The target was a ubiquitin-like domain-containing protein from flowering plants (Mesangiospermae), or possibly one domain of it: MRKRLMQAMYIRVKRNKTTYFIQCDPTETTLSIKQKLHSLVDQPPGNQQLILLATTEVVLDDSKTLADQKVENDAVVALTLRKGFVLL

The starting design was a nanobody: EVQLLESGGGEVQPGGSLRLSCAASGFTVGSNIMSWYRQAPGKQREWVSTIFQGGPTVYAESVKGRFTISRDNAKNTLYLQMSSLRAEDTAVYYCAKNKLPILVVNDEKFNYWGQGTLVTVKP

Predicted complex (target, then binder):
Amino acid sequence: MRKRLMQAMYIRVKRNKTTYFIQCDPTETTLSIKQKLHSLVDQPPGNQQLILLATTEVVLDDSKTLADQKVENDAVVALTLRKGFVLL
Amino acid sequence: EVQLLESGGGEVQPGGSLRLSCAASGFTVGSNIMSWYRQAPGKQREWVSTIFQGGPTVYAESVKGRFTISRDNAKNTLYLQMSSLRAEDTAVYYCAKNKLPILVVNDEKFNYWGQGTLVTVKP
Repeated sequence: MRKRLMQAMYIRVKRNKTTYFIQCDPTETTLSIKQKLHSLVDQPPGNQQLILLATTEVVLDDSKTLADQKVENDAVVALTLRKGFVLL
Repeated sequence: EVQLLESGGGEVQPGGSLRLSCAASGFTVGSNIMSWYRQAPGKQREWVSTIFQGGPTVYAESVKGRFTISRDNAKNTLYLQMSSLRAEDTAVYYCAKNKLPILVVNDEKFNYWGQGTLVTVKP
């Protein structure tokens, strides 16, 4: 039996001049997104901060889902790093 | 083994259309992030468009509204429908499969590449 297709989405995570398009779904947590980024930015989730760049800037909470935080498809999210935070 | 074979390139007049194809083997197109890139003479390879598993698509600003990425999972084939072509679209077009479930624009180490198909838009 074929499983129902989940609603696929992506977000644009920006750090320095690099954009990471992260394949995800609305039920994933912010922590899950940070875990995907770990090997690419060489920093564990605890050193990462993700900021949704919408009408207002919202720091995303590790324990909340993307949907709960109104993160939609194609959303722009800034990535900053705890030790030596850099502008995107 | 991953193989990507592009076809459909050729010469076209300004304002014309072409459809590029990328036949894939060694993996399932529909289960992967797939992209088109292009390289104009004397320039670095640049990202054009991506389709994600499940169907979301994204385009470089320079081609948005003119190009459409799609796939046919039954044929294991990726497509790029190009319309309203301009001289600056002249390039070798490459099909790419991401090695990771993340697209890193302009970082070529994360992709498998085809050999390319030439598109020439006449002056």

All structures and binding effects here were computed, and none was measured in a laboratory. Numbering runs sequentially along each chain, and every mutation was in the nanobody.

The nanobody's CDR3 lay along a target strand, with Leu103 and Val105 making backbone hydrogen bonds to the target's Phe21 and Thr19. Its Ile102 reached across to Lys36 and Leu40 on the target's helix, while CDR2 covered target residues Ala8, Tyr10, Phe21 and Gln23.

## Candidate 1: position 54

Leucine went in place of Gly54, a CDR2 residue that grazed target Ala8. It was probably a stronger binder than the start and became the current lead. Leu54 packed against target Ala8 and Gln23, with a backbone hydrogen bond to the latter, apparently outweighing contacts lost nearby.

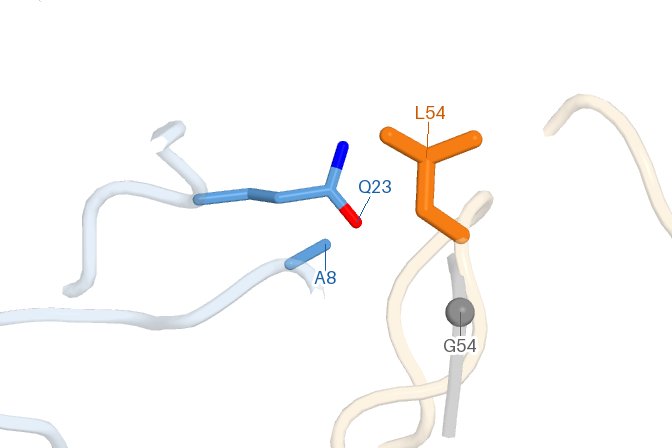
Leucine (orange) in place of Gly54 (gray), with target Ala8 and Gln23 (blue). These views use one predicted model apiece and draw its polar contacts as dashes; only those that persist from model to model count as bonds in the text.

## Candidate 2: position 103

Aspartate went in place of Leu103, which both hydrogen-bonded to and rested on target Phe21. Predicted engagement fell below the current lead's. The backbone bond survived, but the packing went, as did Gln53's bond to target Gln23. A carboxylate is presumably a poor partner for that ring.

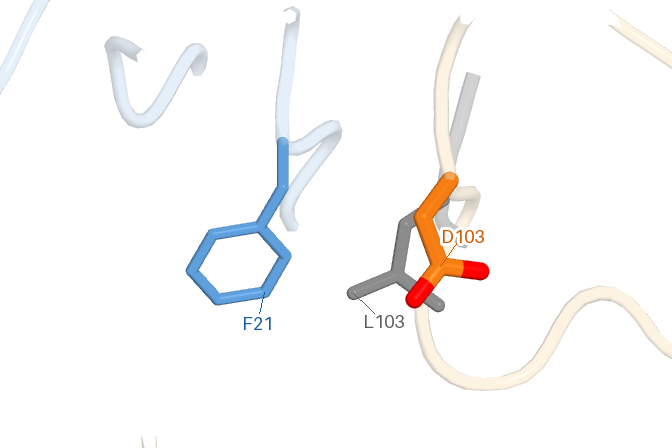
Aspartate in place of Leu103, with target Phe21.

## Candidate 3: positions 53 and 58

This candidate had proline in place of Gln53, whose backbone bonded to target Gln23, and alanine in place of Val58, which touched target Tyr10 and Phe21. It performed better in the prediction, and both mutations were kept. Pro53 only brushed Gln23, Ala58 retained both aromatic partners, and framework Lys64 gained a salt bridge to target Asp74. Neither mutation could be credited alone.

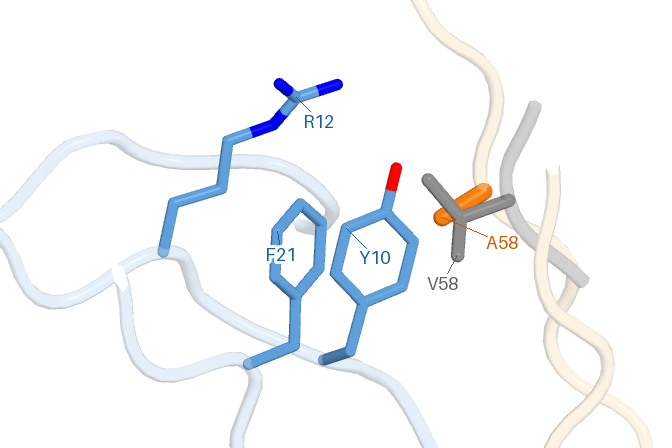
Alanine in place of Val58, with target Tyr10, Arg12 and Phe21.

## Candidate 4: positions 54 and 98

Glycine returned in place of Leu54, which lay against target Ala8 and Gln23, alongside aspartate in place of Asn98, which had no stable contact. The modelled interface bound far worse. Neither new residue engaged the target, and Ile102 left target Tyr20. Losing the leucine likely mattered, though the added charge may have too.

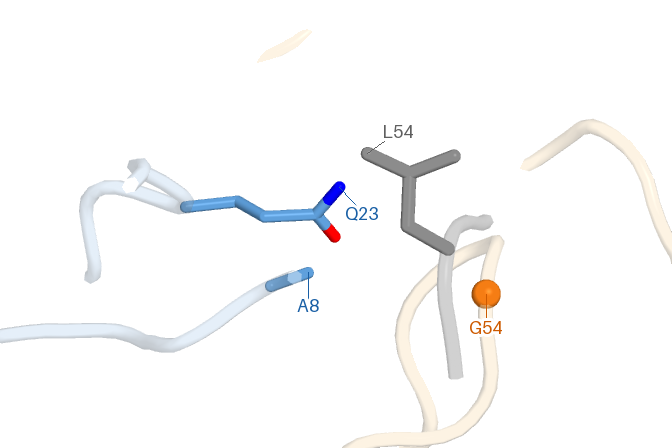
Glycine in place of Leu54, with target Ala8 and Gln23.

## Candidate 5: position 106

Next came glycine in place of Asn106, a CDR3 residue without a lasting target contact. This was probably the stronger binder and became the current lead. Gly106 only skimmed target Lys17, but framework Trp47 now met target Arg12. Glycine's flexibility may have let the nanobody settle differently.

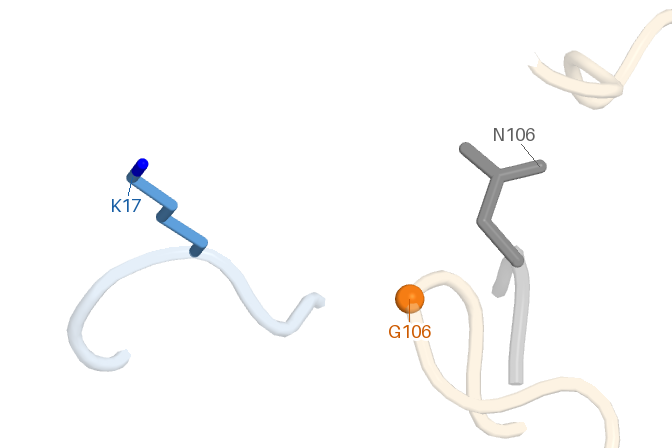
Glycine in place of Asn106, with target Lys17.

## Candidate 6: position 56

Tryptophan went in place of Pro56, which sat on target Ala8 and Met9. Computed engagement dropped sharply. Trp56 reached target Ala8 and Gln23, while Leu54 lost its hold on both, suggesting that the indole had crowded out its neighbour.

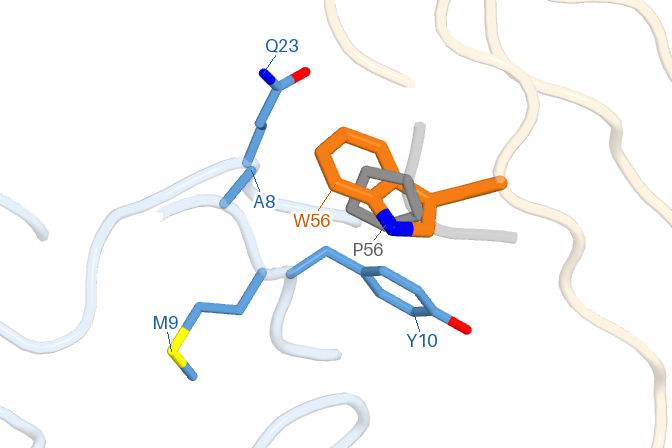
Tryptophan in place of Pro56, with target Ala8, Met9, Tyr10 and Gln23.

## Candidate 7: positions 59 and 103

Asparagine in place of Tyr59, whose backbone bonded to target Arg12, accompanied phenylalanine in place of Leu103, the partner of target Phe21. The pair was predicted to perform far worse. Phe103 kept leucine's contacts, but Asn59 hardly reached Arg12, and the framework's links to target Arg12 and Asp74 disappeared. Either mutation could have been responsible.

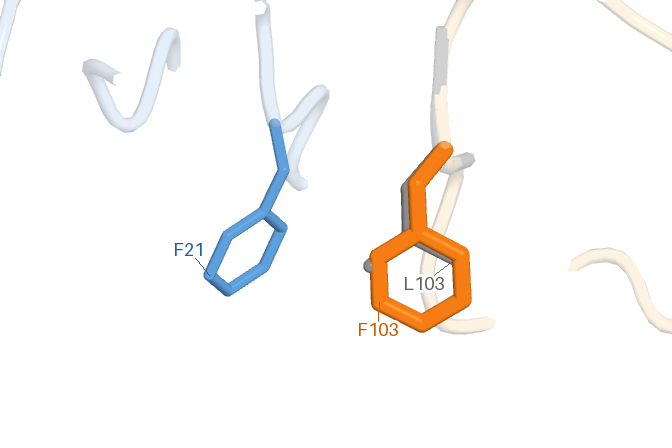
Phenylalanine in place of Leu103, with target Phe21.

## Candidate 8: position 110

Tyrosine went in place of Phe110, which by now made no consistent target contact. The modelled interface bound about as well, and the current lead stood. Tyr110 also found no steady partner, so its hydroxyl presumably had little to offer.

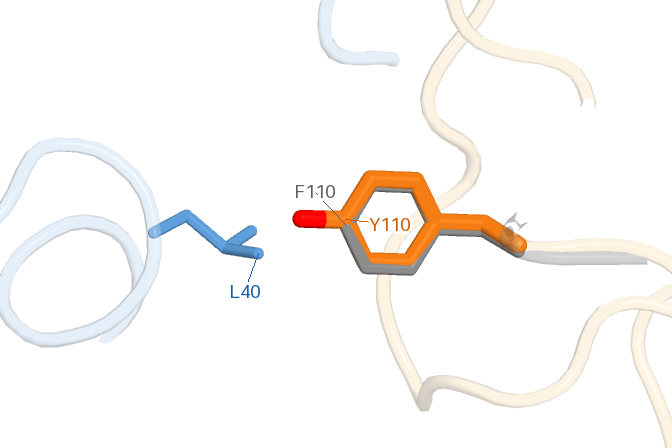
Tyrosine in place of Phe110, with target Leu40.

## Candidate 9: positions 104 and 105

Phenylalanine went in place of Val104, which touched target Tyr20 and Leu40, and tryptophan in place of Val105, which met target Thr19 and Phe21. This was probably a much weaker binder. No reliable pose emerged, so crowding of the paired strands by the two rings remained a guess.

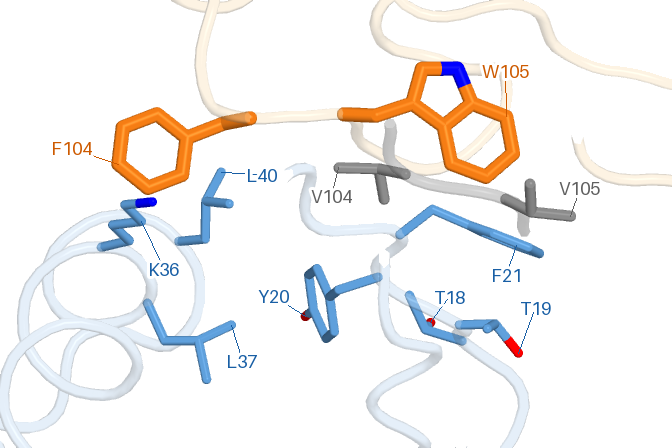
Phenylalanine and tryptophan in place of Val104 and Val105, overlaid on the earlier pose, with target Thr18 to Phe21, Lys36, Leu37 and Leu40.

## Candidate 10: position 98

Serine went in place of Asn98, still without a steady target partner. Predicted engagement improved, making this the current lead. Ser98 made no stable contact either, but Leu100 regained target Leu40, so the benefit may have come through the shape of CDR3.

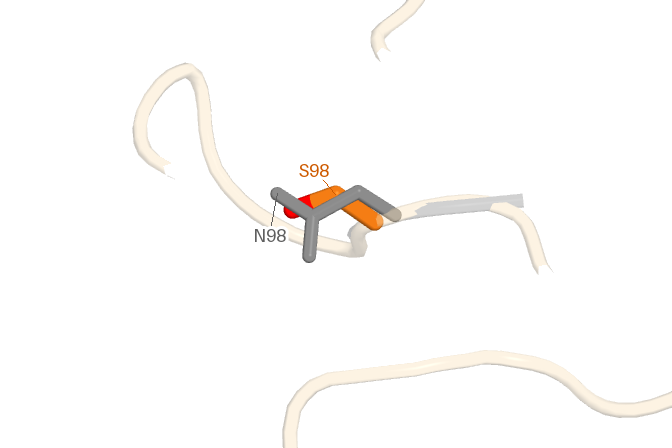
Serine in place of Asn98, with no target residue near enough to draw.

## Candidate 11: positions 54 and 104

Phenylalanine in place of Leu54, beside target Ala8 and Gln23, came with isoleucine in place of Val104, against target Tyr20 and Leu40. This form was expected to perform far worse. Phe54 kept the packing, but its backbone bond switched from target Gln23 to Arg4, and Pro56 changed partners. Ile104 and Leu100 both missed target Leu40. With both loops disturbed, the cost could not be apportioned.

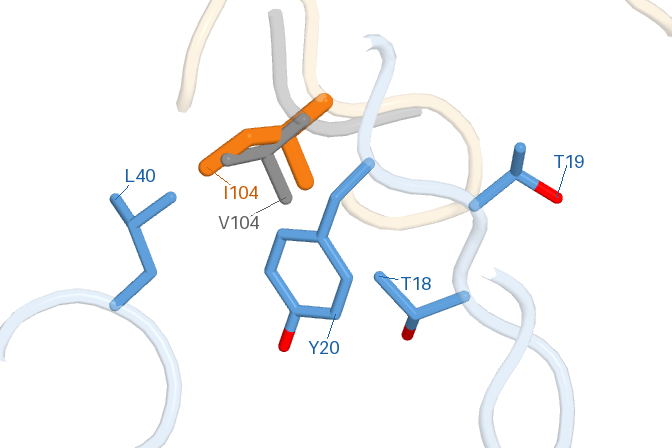
Isoleucine in place of Val104, with target Thr18, Thr19, Tyr20 and Leu40.

## Candidate 12: positions 59 and 102

Leucine went in place of Tyr59, bonded to target Arg12, and valine in place of Ile102, which touched target Tyr20, Ile22, Lys36 and Leu40. Predicted binding was about unchanged, and neither was kept. Leu59 preserved the bond, which needs only backbone. The shorter Val102 lost just Lys36, apparently a tolerable change, even though Leu100 and Val104 slipped off target Leu40.

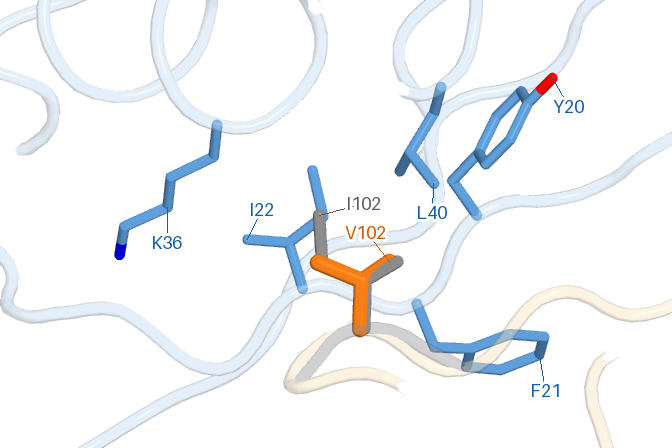
Valine in place of Ile102, with target Tyr20, Phe21, Ile22, Lys36 and Leu40.

## Candidate 13: positions 100 and 105

Isoleucine in place of Leu100, on target Leu40, joined tyrosine in place of Val105, on target Thr19 and Phe21. This was probably an equally good binder, so the current lead remained. The old contacts persisted, with extra packing from Tyr105 to target Thr19 and Phe110 to target Leu40. The contacts did not explain why nothing was gained.

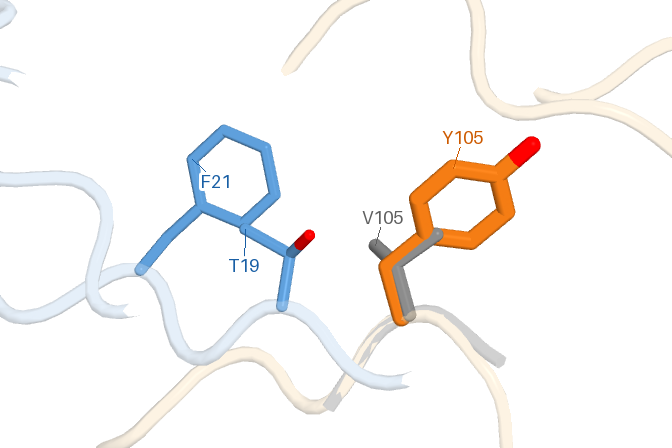
Tyrosine in place of Val105, with target Thr19 and Phe21.

## Candidate 14: position 104

Tyrosine alone went in place of Val104, which bridged target Tyr20 and Leu40. Computed engagement was greatly reduced. Tyr104 kept Tyr20 but traded Leu40 for target Thr18, suggesting that the ring could not fit where valine had sat.

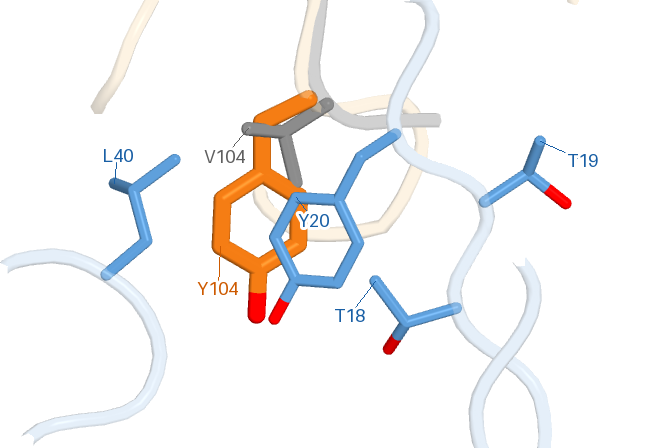
Tyrosine in place of Val104, with target Thr18, Thr19, Tyr20 and Leu40.

## Candidate 15: position 106

Glutamate went in place of Gly106, which lightly touched target Lys17. In the prediction it performed on a par with the current lead and was not adopted. Glu106 packed against target Thr18 and Thr19 and hydrogen-bonded to the latter, gains perhaps offset by the cost of desolvating a charge.

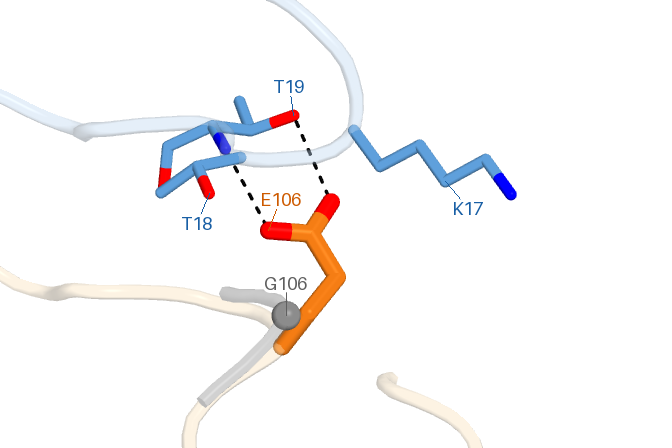
Glutamate in place of Gly106, with target Lys17, Thr18 and Thr19.

## Candidate 16: position 103

Phenylalanine in place of Leu103, against target Phe21, now appeared alone. The modelled interface bound far worse. Phe103 kept the bond and packing, but Trp47 lost target Arg12 and Val104 lost target Leu40, as though the larger ring had shifted the nanobody. This mutation could therefore have sufficed to explain candidate 7.

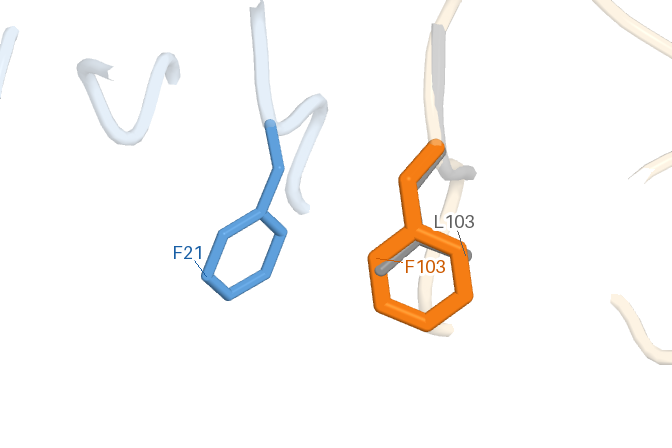
Phenylalanine in place of Leu103, with target Phe21.

## Candidate 17: position 104

Asparagine went in place of Val104, on target Tyr20 and Leu40. It was probably much the weaker binder. Asn104 held only Tyr20, and Trp47 and Tyr59 both released target Arg12. Since asparagine is near valine in size, the site seemed to need nonpolar character as well as fit.

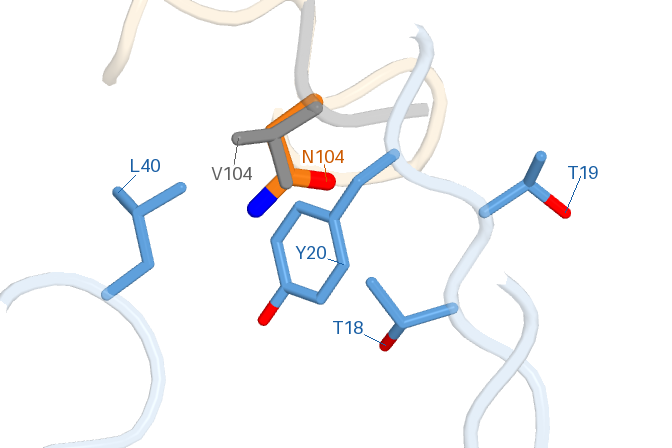
Asparagine in place of Val104, with target Thr18, Thr19, Tyr20 and Leu40.

## Candidate 18: positions 102 and 104

Tryptophan in place of Ile102 and histidine in place of Val104 changed two residues spanning the target's strand and helix. Predicted engagement fell steeply. Trp102 retained only target Ile22 and Leu40, while His104 met target Thr18 and Tyr20 but not Leu40. Trp47, Tyr59 and Leu100 lost contacts too. Either ring may have fitted poorly.

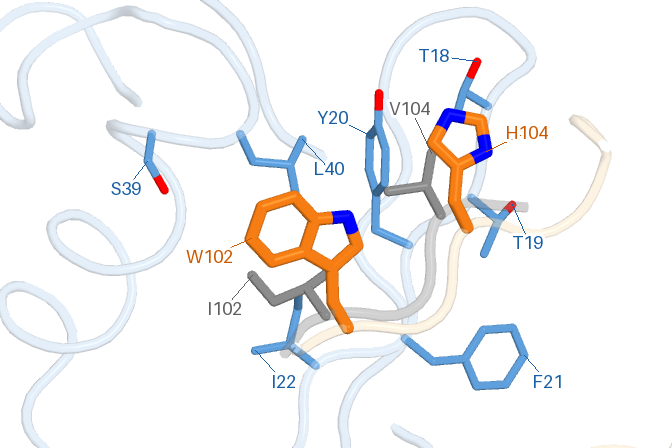
Tryptophan and histidine in place of Ile102 and Val104, with target Thr18 to Ile22, Ser39 and Leu40.

## The resulting design

Candidate 10 was the best overall, predicted to bind far better than the start: EVQLLESGGGEVQPGGSLRLSCAASGFTVGSNIMSWYRQAPGKQREWVSTIFPLGPTAYAESVKGRFTISRDNAKNTLYLQMSSLRAEDTAVYYCAKSKLPILVVGDEKFNYWGQGTLVTVKP

It carried the new residues Pro53, Leu54, Ala58, Ser98 and Gly106, and its interface was modelled with confidence.

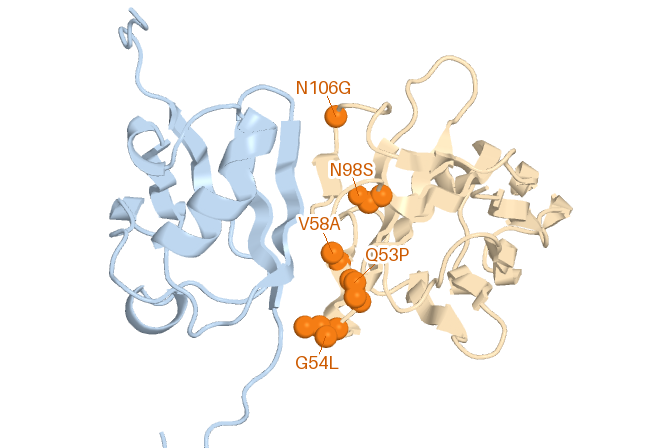
The final complex, with the target pale blue, the nanobody pale orange and the mutated side chains as orange spheres.

## What this target wants

The predictions favored a CDR3 paired backbone to backbone with target Thr19 and Phe21, carrying closely fitted aliphatic side chains: leucine at 103, valine at 104, and isoleucine or valine at 102 reaching the helix. In CDR2, they favored Leu54 and Pro56 around target Ala8, with Phe52 and Ala58 on target Tyr10 and Phe21. Trp47, Lys64 and the backbone of Tyr59 extended the nanobody's footprint to target Arg12 and Asp74.

Small residues at binder positions 98 and 106 seemed to help indirectly, although glutamate also served at 106. Positions 59, 100, 105 and 110 each tolerated a substitution without predicted gain. The changes to avoid, by these predictions, were aromatic or polar side chains at 103 and 104, and tryptophan at 56.